Recognition of a DUF2958 domain-containing protein by an antibody Fv

A tryptophan on a β-strand offers its broad indole ring at the binding site of this DUF2958 domain-containing protein from Anaerolineae. The site also holds a second tryptophan, other aromatic and aliphatic side chains, and several glutamates. No experiment stands behind the structures or binding outcomes described here; all are computed predictions.

Target sequence: MDMLAQVKFFTPDSNWTWYATKFDGQDIFFGLVAGLEVELGYFSLSELQEVRGPWGLPIERDLHFEPQTLRVLIKKHKHERLRQISCSKLKMK

Starting Fv: VH: QVQLVQSGAEVKKPGASVKVSCKASGYTFTMYHMHWVRQAPGQGLEWMGEIRPRNGNTNYNEKFKSRVTMTRDTSTSTVYMELSSLRSEDTAVYYCARSYGRSALSLWGQGTTVTVSS VL: DIQMTQSPSSLSASVGDRVTITCRASQGIDFFLAWYQQKPGKAPKLLIYSADILKTGVPSRFSGSGSGTDFTFTISSLQPEDIATYYCQQYDNYPFTFGQGTKLEIK

This is the structural model for those sequences.
């Protein structure tokens, strides 16, 4: 998967991140979402605009994001998710 | 725990209707799309349609469009699928399944067996 | 509608064998292809999405490849718990459609 993510959105008050490679000019992005799981597919701009985090904050666009391939981003977020799960189990003990 | 829990098995006669429920828990219900997929005994998987819980918009497989209705109740985080004018060939296990937007079906309910017999 | 054709329809292999299942789409679907595993009496379980991306928590012996119309699902070393029926599914266009399934058995 060599497509470049051009745009990054994130929740300022939680840990959800969206990366978009394509936009249909109206409502539909294609890209990666790192949320409860790492998923790849089509998602809606209008639905993103309705997202609010636990403190009621809307999503933001990362204005300093440098384009990266989906393959790199998938690896990054899958690795971070597995590490967080492992750390949580250790801390509970 | 993120899960989809479906209503129990149903036995119906030809010509009747059935309404199957799918309750979501452990995630924000309106952030995901919900699909219905059925499987007749010994057969493969057949996509029936989807609903967007945020606004109730639906997209039905043409095969079922005249007989299927999908609805949701955001206050209970529940999706419903109603299939009318039942025939014996509608005997199947009916699954709900979740996707983020238009993507693969990453989470599935346990299935609901619907038996249509005279 | 996009037809998905799996091959073979059934397969018998020994523990440790490399297993390959193919899936062909009747028109180009880019990489919008998923693979599911279904054990008797259970719901399908997503293994692979976007043709070659493993869902988190899926063992690394599973893999997928392909784009366009021709796709391959591979188990590098078959394990006893891999007895199941495997389905491909496209999500490029509506309606979503599944392959007919491949029943995998252990010799």
């Amino acid at each position: 998967m060599d497509m470049l993510a051009q745009v990054k959105f994130f929740t300022p008050d939680s840990n959800w991140t969206w990366y978009a490679t394509k936009f249909d000019g109206q409502d539909i992005f294609f890209g990666l979402v790192a949320g409860l799981e790492v998923e790849l597919g089509y998602f809606s701009l209008s639905e993103l605009q309705e997202v609010r985090g636990p403190w009621g904050l809307p999503i933001e666009r990362d204005l300093h994001f440098e384009p990266q391939t989906l393959r790199v981003l998938i690896k990054k977020h899958k690795h971070e998710r597995l590490r967080q799960i492992s750390c949580s189990k250790l801390k509970m003990k | 725990q993120v899960q989809l829990v479906q209503s129990g098995a149903e036995v119906k006669k030809p010509g009747a209707s059935v309404k199957v429920s799918c309750k979501a828990s452990g995630y924000t219900f309106t952030m995901y799309h919900m699909h219905w997929v059925r499987q007749a005994p010994g057969q493969g998987l057949e996509w029936m349609g989807e609903i967007r819980p945020r606004n109730g918009n639906t997209n039905y497989n043409e095969k079922f469009k005249s007989r299927v209705t999908m609805t949701r109740d955001t206050s209970t985080s529940t999706v419903y699928m109603e299939l009318s004018s039942l025939r014996s060939e509608d005997t199947a296990v009916y699954y709900c399944a979740r996707s983020y937007g238009r993507s693969a079906l990453s989470l599935w309910g346990q299935g609901t067996t619907v038996t249509v017999s005279s | 509608d996009i037809q998905m054709t799996q091959s073979p329809s059934s397969l018998s292999a020994s523990v440790g064998d490399r297993v390959t299942i193919t899936c062909r789409a009747s028109q180009g679907i880019d990489f919008f292809l998923a693979w599911y595993q279904q054990k008797p009496g259970k719901a399908p379980k997503l293994l692979i999405y976007s043709a070659d991306i493993l869902k988190t928590g899926v063992p690394s012996r599973f893999s997928g490849s392909g784009s366009g119309t021709d796709f391959t699902f591979t188990i590098s070393s078959l394990q006893p718990e891999d007895i199941a029926t495997y389905y491909c599914q496209q999500y490029d266009n509506y309606p979503f459609t599944f392959g007919q399934g491949t029943k995998l058995e252990i010799k």

The prefixes H: and L: mark the binder's heavy and light chains, and unprefixed residues belong to the target. Numbering is sequential along each chain and follows no antibody scheme.

In the starting model, H:Tyr100 of CDR-H3 lies against Trp16, Trp18, Val33 and Phe43. H:Arg52 and H:Arg54 of CDR-H2 form salt bridges to a helix bearing Glu47 and Glu50, while the light chain covers Phe30 and much of the stretch from Glu37 to Tyr42. Each mutant is built from, and compared with, the best design so far.

1. L:Tyr49Asn + L:Asn93Ser likely favors complex formation. At framework position L:49, asparagine keeps the tyrosine's hydrogen bond to the Val38 backbone and its contact with Glu39, but gives up Leu40. L:Ser50 and L:Ile53 now reach Leu40, suggesting that the smaller side chain lets CDR-L2 settle closer, although L:Lys55 loses its salt bridge to Glu37. Position L:93 in CDR-L3 makes no lasting contact either way. Both swaps are carried forward.

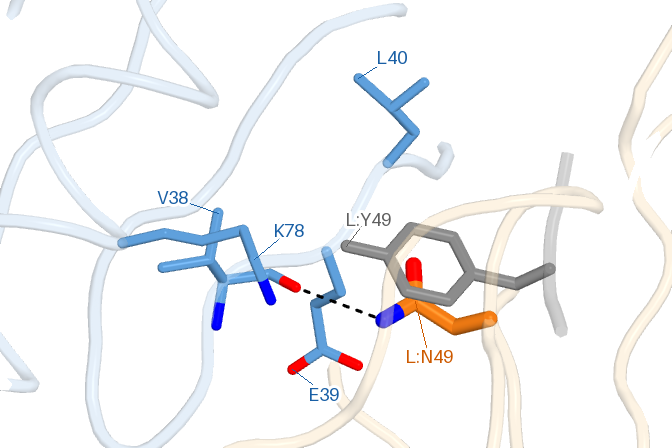
L:Tyr49Asn beside Val38, Glu39, Leu40 and Lys78, with the old side chain gray, the new one orange and target residues blue. The close-ups each come from a single predicted structure, whose polar contacts are dashed; the text follows the consensus of the predictions, so the two can differ.

2. When you put L:Asn49Phe + L:Asp92Asn into the binder, predicted affinity for the target holds. Phenylalanine reaches Leu40 but cannot hydrogen-bond to Val38, and L:Ser50 and L:Ile53 let go of Leu40. In CDR-L3, L:92 loses a faint contact with Tyr42. New salt bridges from H:Arg98 and L:Lys55 to Glu37 may offset these losses. Neither swap is kept.

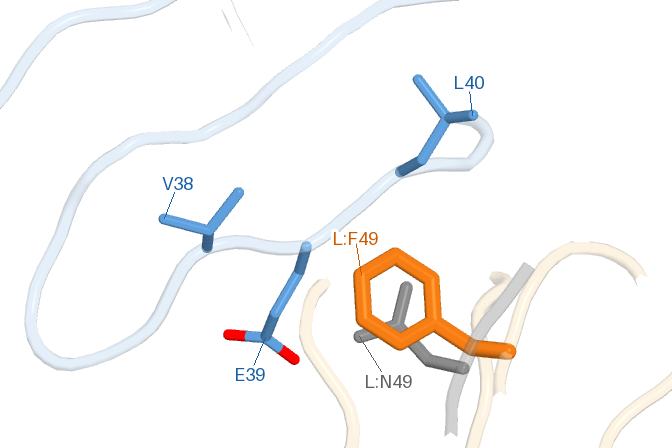
L:Asn49Phe beside Val38, Glu39 and Leu40.

3. Predicted affinity after H:Tyr100His + L:Lys55Glu stands far below that of the best design so far. The mutant cannot be placed reliably on the target, so only the old contacts offer clues. The tyrosine occupies the hydrophobic patch and hydrogen-bonds to Trp18, while the CDR-L2 lysine rests against Glu37. Histidine may suit that patch poorly, and glutamate may repel Glu37, but the two effects cannot be separated.

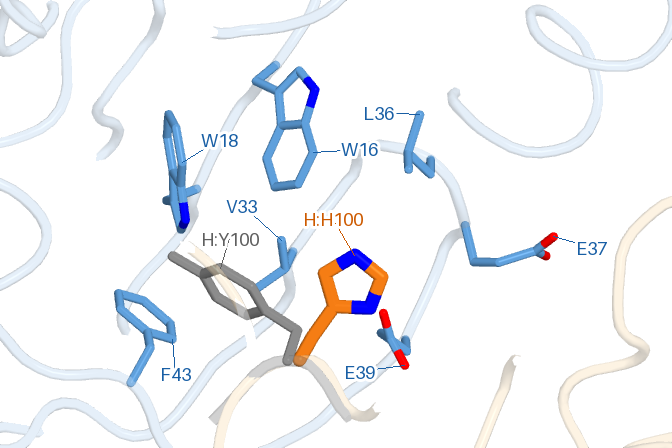
H:Tyr100His, drawn on the earlier design's pose, with Trp16, Trp18, Val33 and Phe43.

4. The mutant H:Gly26Ala + H:Thr28Leu + H:Tyr32Lys + L:Tyr91Trp is predicted to preserve affinity. In CDR-H1, H:Lys32 loses the tyrosine's contact with Trp16, H:Leu28 picks up Trp16 and Val51, and H:Ala26 stays clear of the target. The larger ring of L:Trp91 in CDR-L3 reaches Gly41 and Tyr42, but L:Asn49 and L:Ser50 lose their hydrogen bonds to the target backbone. Gains and losses appear to cancel, and the swaps are dropped.

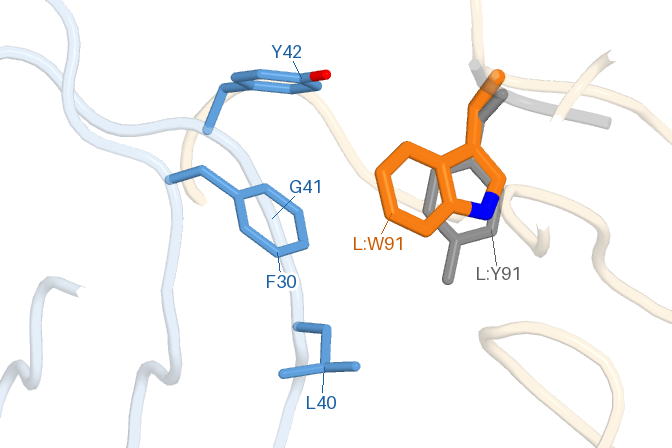
L:Tyr91Trp with Phe30, Leu40, Gly41 and Tyr42.

5. With H:Ser106Thr + L:Asn49Tyr + L:Lys55Ala + L:Asp92Asn introduced, the computed affinity falls. H:Thr106 in CDR-H3 gains contact with Glu39, but the restored L:Tyr49 takes Leu40 back from L:Ser50 and L:Ile53. The short L:Ala55 leaves Glu37 and only grazes Lys78, and L:Asn92 drifts off Tyr42. A looser fit of CDR-L2 is a plausible cause, though no single swap can be blamed.

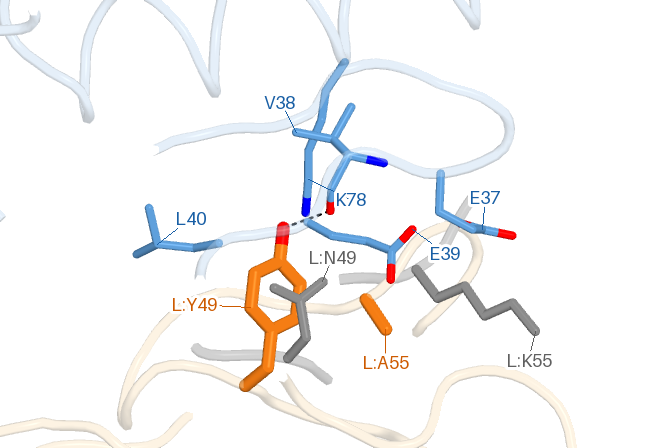
L:Asn49Tyr and L:Lys55Ala with Glu37, Val38, Glu39, Leu40 and Lys78.

6. Swapped into the best design so far, H:Met31Phe + L:Phe31Met + L:Lys55Ala + L:Asp92Phe does not appreciably alter predicted binding. H:Phe31 in CDR-H1 covers Trp16 and Val51 as methionine does, and L:Met31 in CDR-L1 keeps Leu40 while losing Phe30. L:Ala55 merely brushes Glu37, and L:Phe92 finds no stable partner. One hydrophobic side chain seems able to stand in for another at H:31 and L:31. Nothing is retained.

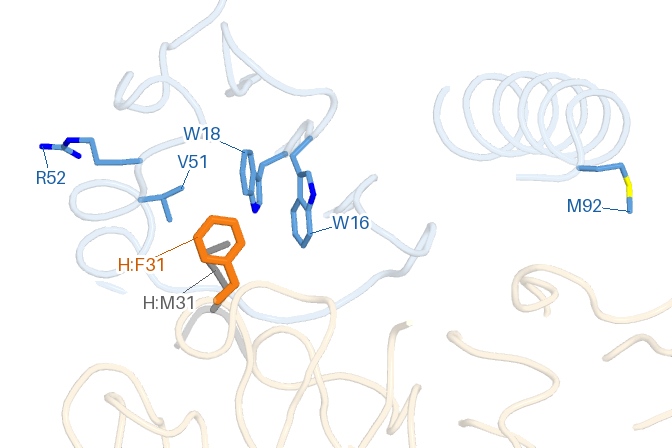
H:Met31Phe near Trp16, Trp18 and Val51.

7. L:Ile53Leu + L:Leu54Ser likely leaves complex formation unaffected. In CDR-L2, L:Leu53 keeps Ile74 and trades Leu40 for Met1, another nonpolar partner. L:Ser54 gains a backbone hydrogen bond to Lys78, while those from L:Asn49 to Val38 and from L:Thr56 to Glu37 disappear. The exchange looks roughly even, and the design stays as it is.

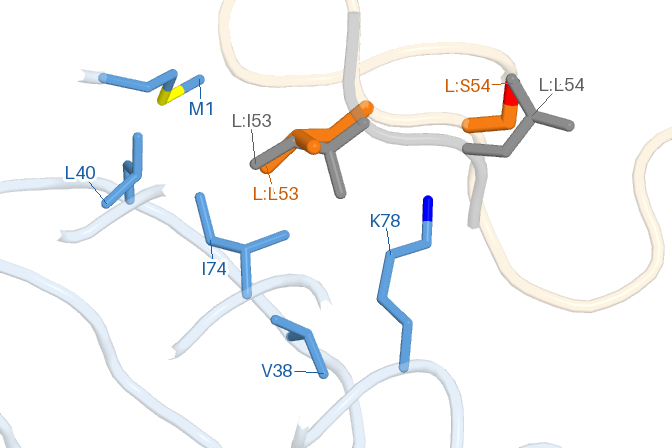
L:Ile53Leu and L:Leu54Ser with Met1, Val38, Leu40, Ile74 and Lys78.

8. Modelled affinity after H:Met31Leu + H:Ser99Thr + H:Ser106Thr + L:Phe31Tyr stands above that of the best design so far. H:Leu31 holds Trp16 but releases Val51, and L:Tyr31 keeps a ring against Phe30 while shifting from Leu40 to Met3. In CDR-H3, H:Thr99 has no regular partner and H:Thr106 only skims Glu39. These contacts do not readily explain the gain, although β-branched threonines might steady the loop. All four swaps are carried forward.

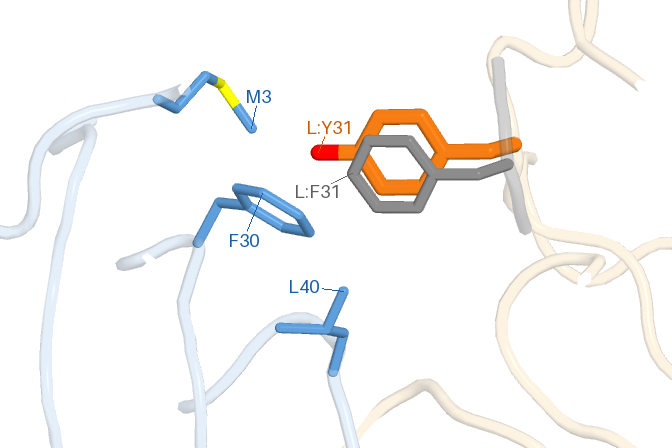
L:Phe31Tyr with Met3, Phe30 and Leu40.

9. The mutant H:Arg98Leu + H:Tyr100Thr + H:Thr106Ile + L:Tyr31Gln is computed to be affinity-preserving. Of the tyrosine's hydrophobic partners, H:Thr100 keeps only Trp16, but it adds a hydrogen bond to Glu39. L:Gln31 abandons Met3 and Phe30. Compensation may come from CDR-H3, where H:Leu98 now presses on Leu36 and H:Ile106 on Glu39, and from new contacts by H:Val2 and H:Tyr27. The ring at H:100 is thus replaceable in this company, but the mutant is not adopted.

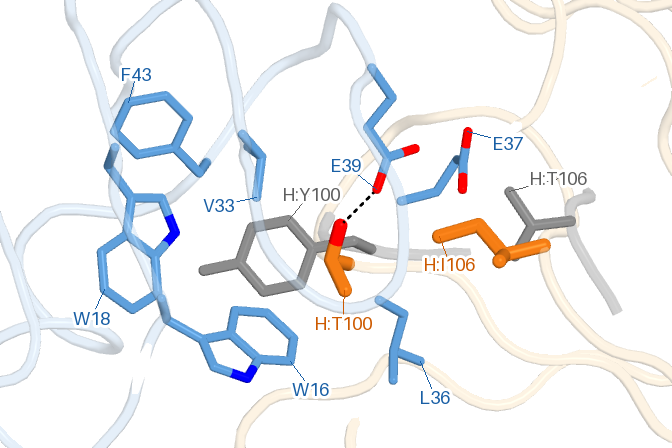
H:Tyr100Thr and H:Thr106Ile with Trp16, Trp18, Val33, Leu36, Glu39 and Phe43.

10. With L:Asn49Phe + L:Asp92Asn introduced into the present design, predicted affinity falls. Again the ring takes Leu40 from L:Ser50, and L:92 slips off Tyr42. This time no salt bridges to Glu37 appear; instead, L:Lys55 and L:Thr56 both lose their hold on it. That difference may explain why a pair that is neutral in mutant 2 is costly in this background.

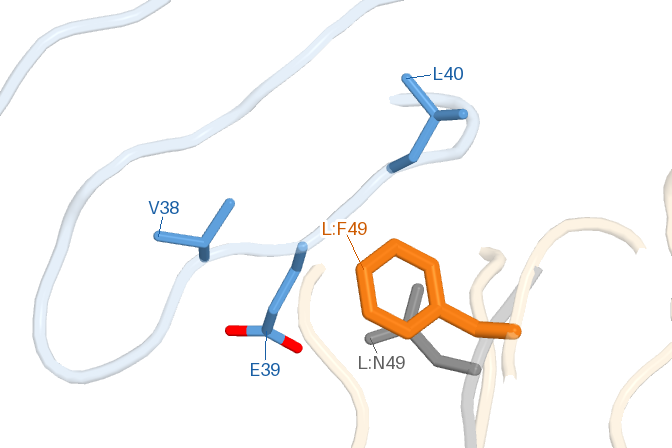
L:Asn49Phe with Val38, Glu39 and Leu40.

11. Swapped into the best design so far, H:Tyr32Ile + H:Arg98Leu impairs modelled binding. The CDR-H1 tyrosine spans Trp16 and Leu36, whereas isoleucine holds neither, and H:Leu98 only grazes Leu36, as the arginine does. H:Tyr100 gains Leu36 but loses both its packing and its hydrogen bond with Trp18. Poorer coverage of the two tryptophans probably outweighs a new hydrogen bond from H:Thr106 to Glu39.

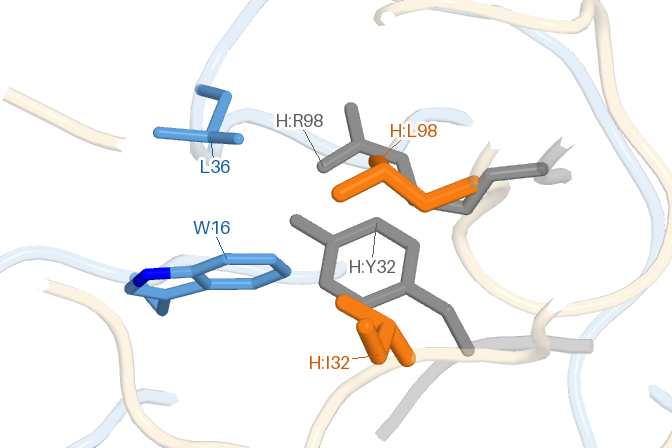
H:Tyr32Ile and H:Arg98Leu with Trp16 and Leu36.

12. H:Arg54Tyr + H:Arg102Trp is predicted to disfavor complex formation strongly. No trustworthy model of this complex emerges. Before the swaps, H:Arg54 pairs with both Glu47 and Glu50, and H:Arg102 of CDR-H3 lies along Tyr42, their backbones hydrogen-bonded. A neutral tyrosine cannot replace the salt bridges, and a bulky tryptophan may disturb the backbone pairing; either could account for the loss.

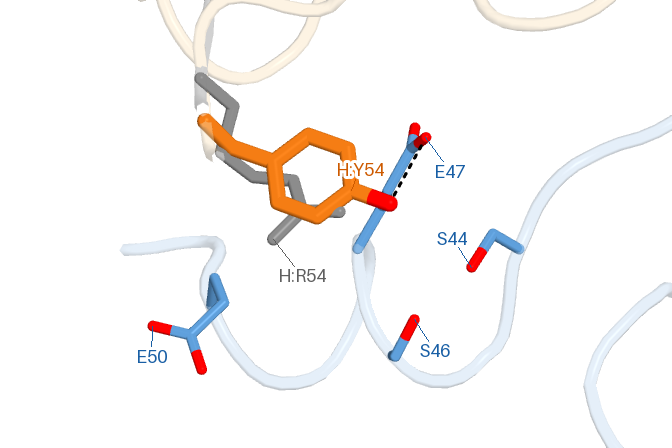
H:Arg54Tyr with Ser44, Ser46, Glu47 and Glu50.

13. When you put H:Gly101Leu + L:Asp52Glu into the binder, expected affinity falls. Both residues gain contacts: the CDR-H3 leucine meets Tyr42 and Phe43, and the longer CDR-L2 acid reaches Met1 and forms a salt bridge with Arg71. Elsewhere, however, H:Tyr32 leaves Trp16, H:His33 loses its hydrogen bond to Glu47, and H:Arg54 no longer lies against Glu50. The local gains seem to come at the expense of the heavy chain's wider fit.

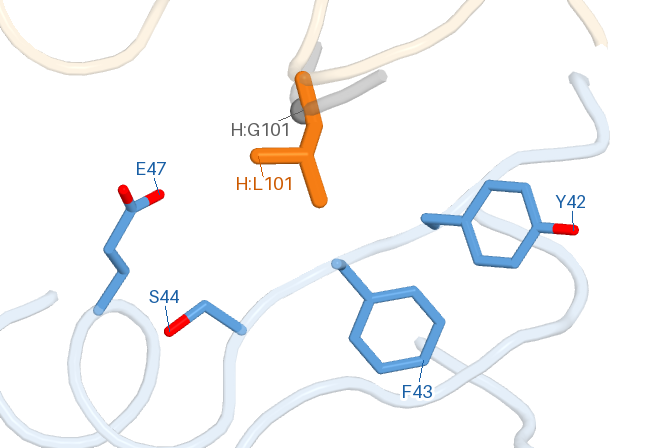
H:Gly101Leu with Tyr42, Phe43, Ser44 and Glu47.

14. Computed affinity after H:Arg52Ser + H:Arg54Leu + H:Tyr100Phe + L:Tyr91Thr stands far below that of the best design so far. H:Ser52 hydrogen-bonds to Glu47 and H:Leu54 touches Glu47 and Glu50, but the arginines' salt bridges are gone. H:Phe100 keeps the hydrophobic contacts without the hydrogen bond to Trp18, and L:91 loses a marginal contact with Leu40. Lost charge pairing is the likeliest cause, in line with mutant 12, though neither mutant isolates it.

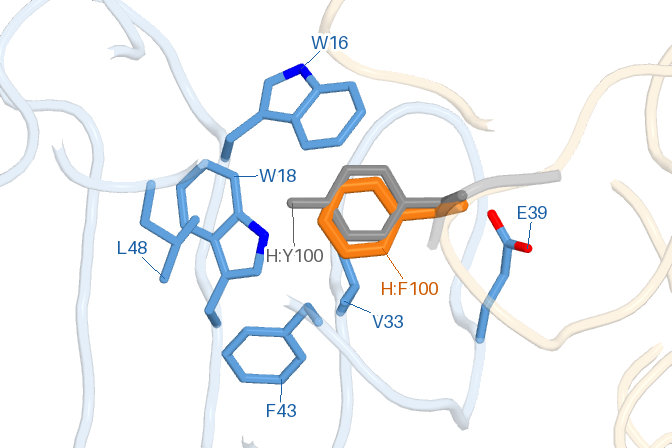
H:Tyr100Phe with Trp16, Trp18, Val33 and Phe43.

15. The mutant H:Tyr32Pro + L:Ser50Thr is predicted to lower affinity sharply. Its position on the target is too uncertain for new contacts to be read. Proline removes the ring that meets Trp16 and Leu36 and may reshape CDR-H1. Threonine adds a methyl group where the CDR-L2 serine already sits against Leu40, which could cause crowding.

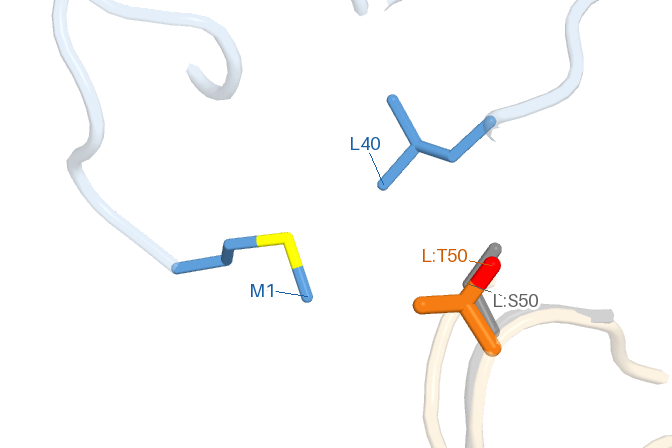
L:Ser50Thr with Met1 and Leu40.

16. With H:Ala104Ser + L:Asp52Pro introduced, predicted affinity rises greatly. The nonpolar proline ring rests against Met1, which the aspartate scarcely reaches, and it may also stiffen CDR-L2. H:Ser104 in CDR-H3 only brushes Glu39, as alanine does, but its neighbor H:Ser103 gains a hydrogen bond to the Leu40 backbone. L:Asp30 forms a salt bridge with Lys22, while L:Ile53 gives up Met1. The credit belongs to the pair, and both swaps are carried forward.

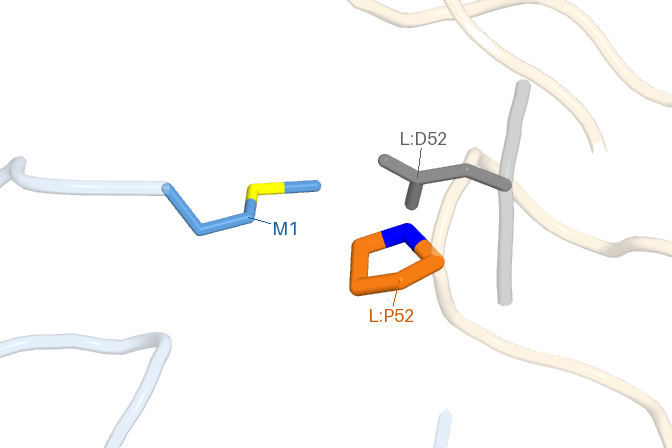
L:Asp52Pro beside Met1.

17. Swapped into the best design so far, H:Gly101Phe + L:Phe32Gln leaves computed binding about the same. The new CDR-H3 ring spreads over Ile28, Tyr42, Phe43, Ser44 and Glu47. In CDR-L1, glutamine keeps Phe30 but replaces the old ring's packing against Leu40 and Tyr42 with a hydrogen bond to Tyr42. Surface buried by one chain may balance that surrendered by the other. Neither swap is kept.

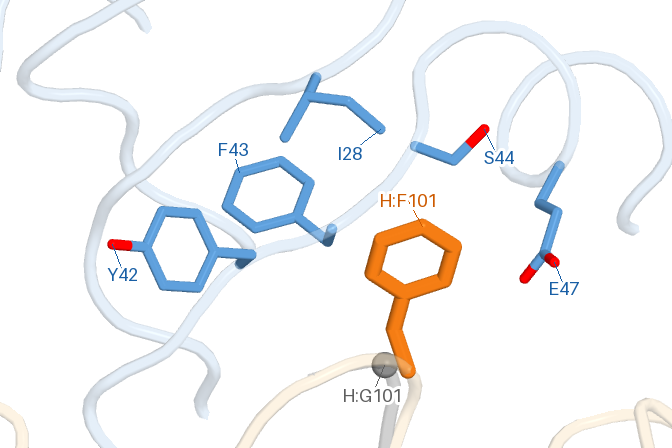
H:Gly101Phe with Ile28, Tyr42, Phe43, Ser44 and Glu47.

18. H:Ser104Gly + L:Tyr91Phe likely disfavors complex formation. Before and after, H:104 lies at the fringe of Glu39, and L:91 at the fringe of Leu40, Gly41 and Tyr42, so the contacts do not explain the loss. Each swap removes a hydroxyl group and glycine adds flexibility, which might leave the loops less well organized.

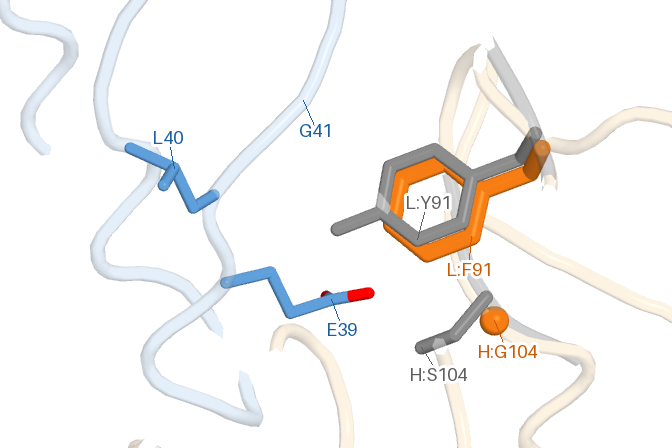
L:Tyr91Phe and H:Ser104Gly with Glu39, Leu40 and Gly41.

The best design overall is mutant 16, which has a confidently modelled interface and is predicted to bind far better than the starting Fv. It carries H:Met31Leu + H:Ser99Thr + H:Ala104Ser + H:Ser106Thr + L:Phe31Tyr + L:Tyr49Asn + L:Asp52Pro + L:Asn93Ser.

Final Fv: VH: QVQLVQSGAEVKKPGASVKVSCKASGYTFTLYHMHWVRQAPGQGLEWMGEIRPRNGNTNYNEKFKSRVTMTRDTSTSTVYMELSSLRSEDTAVYYCARTYGRSSLTLWGQGTTVTVSS VL: DIQMTQSPSSLSASVGDRVTITCRASQGIDYFLAWYQQKPGKAPKLLINSAPILKTGVPSRFSGSGSGTDFTFTISSLQPEDIATYYCQQYDSYPFTFGQGTKLEIK

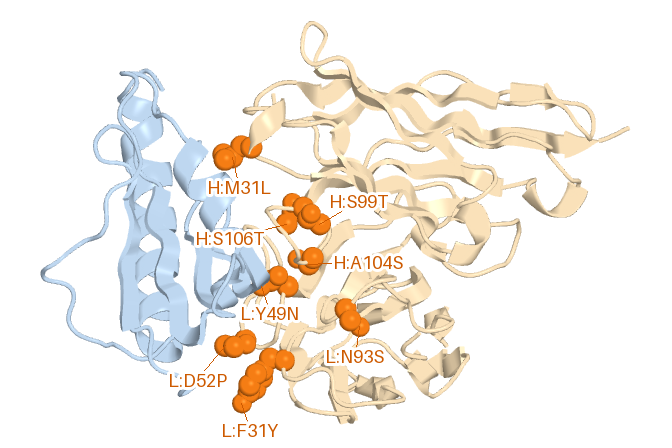
The whole final complex, with the target pale blue, the binder pale orange and side chains that differ from the start as orange spheres.

The predictions favor a binder that meets the acidic helix with positive charge and the tryptophans with nonpolar surface. H:Arg52 and H:Arg54, helped by H:His33, engage Glu47, and H:Arg54 also pairs with Glu50. H:Leu31, H:Tyr32 and H:Tyr100 cover Trp16, and H:Tyr100 hydrogen-bonds to Trp18. Mutants lacking either tyrosine break even only when new hydrophobic contacts form nearby.

Along the stretch from Glu37 to Tyr42, the models favor hydrogen bonds to the target backbone, made by H:Arg102, H:Ser103 and L:Asn49. The small L:Ser50 and the aromatic L:Phe32 meet Leu40, while L:Lys55 and L:Thr56 hold Glu37. L:Tyr31 and L:Pro52 suit the N-terminal methionines.

The changes to avoid, each seen only alongside others, are removing the CDR-H2 arginines, placing an acid at L:55, putting proline at H:32, and combining a ring at L:49 with L:Asp92Asn. H:Tyr100His, H:Arg102Trp and L:Ser50Thr also share in large predicted losses, and stripping the hydroxyls from H:104 and L:91 together is disfavored. Bulk at H:101 adds contacts without a predicted gain in either mutant that carries it, so a new contact is best judged by what the rest of the interface keeps.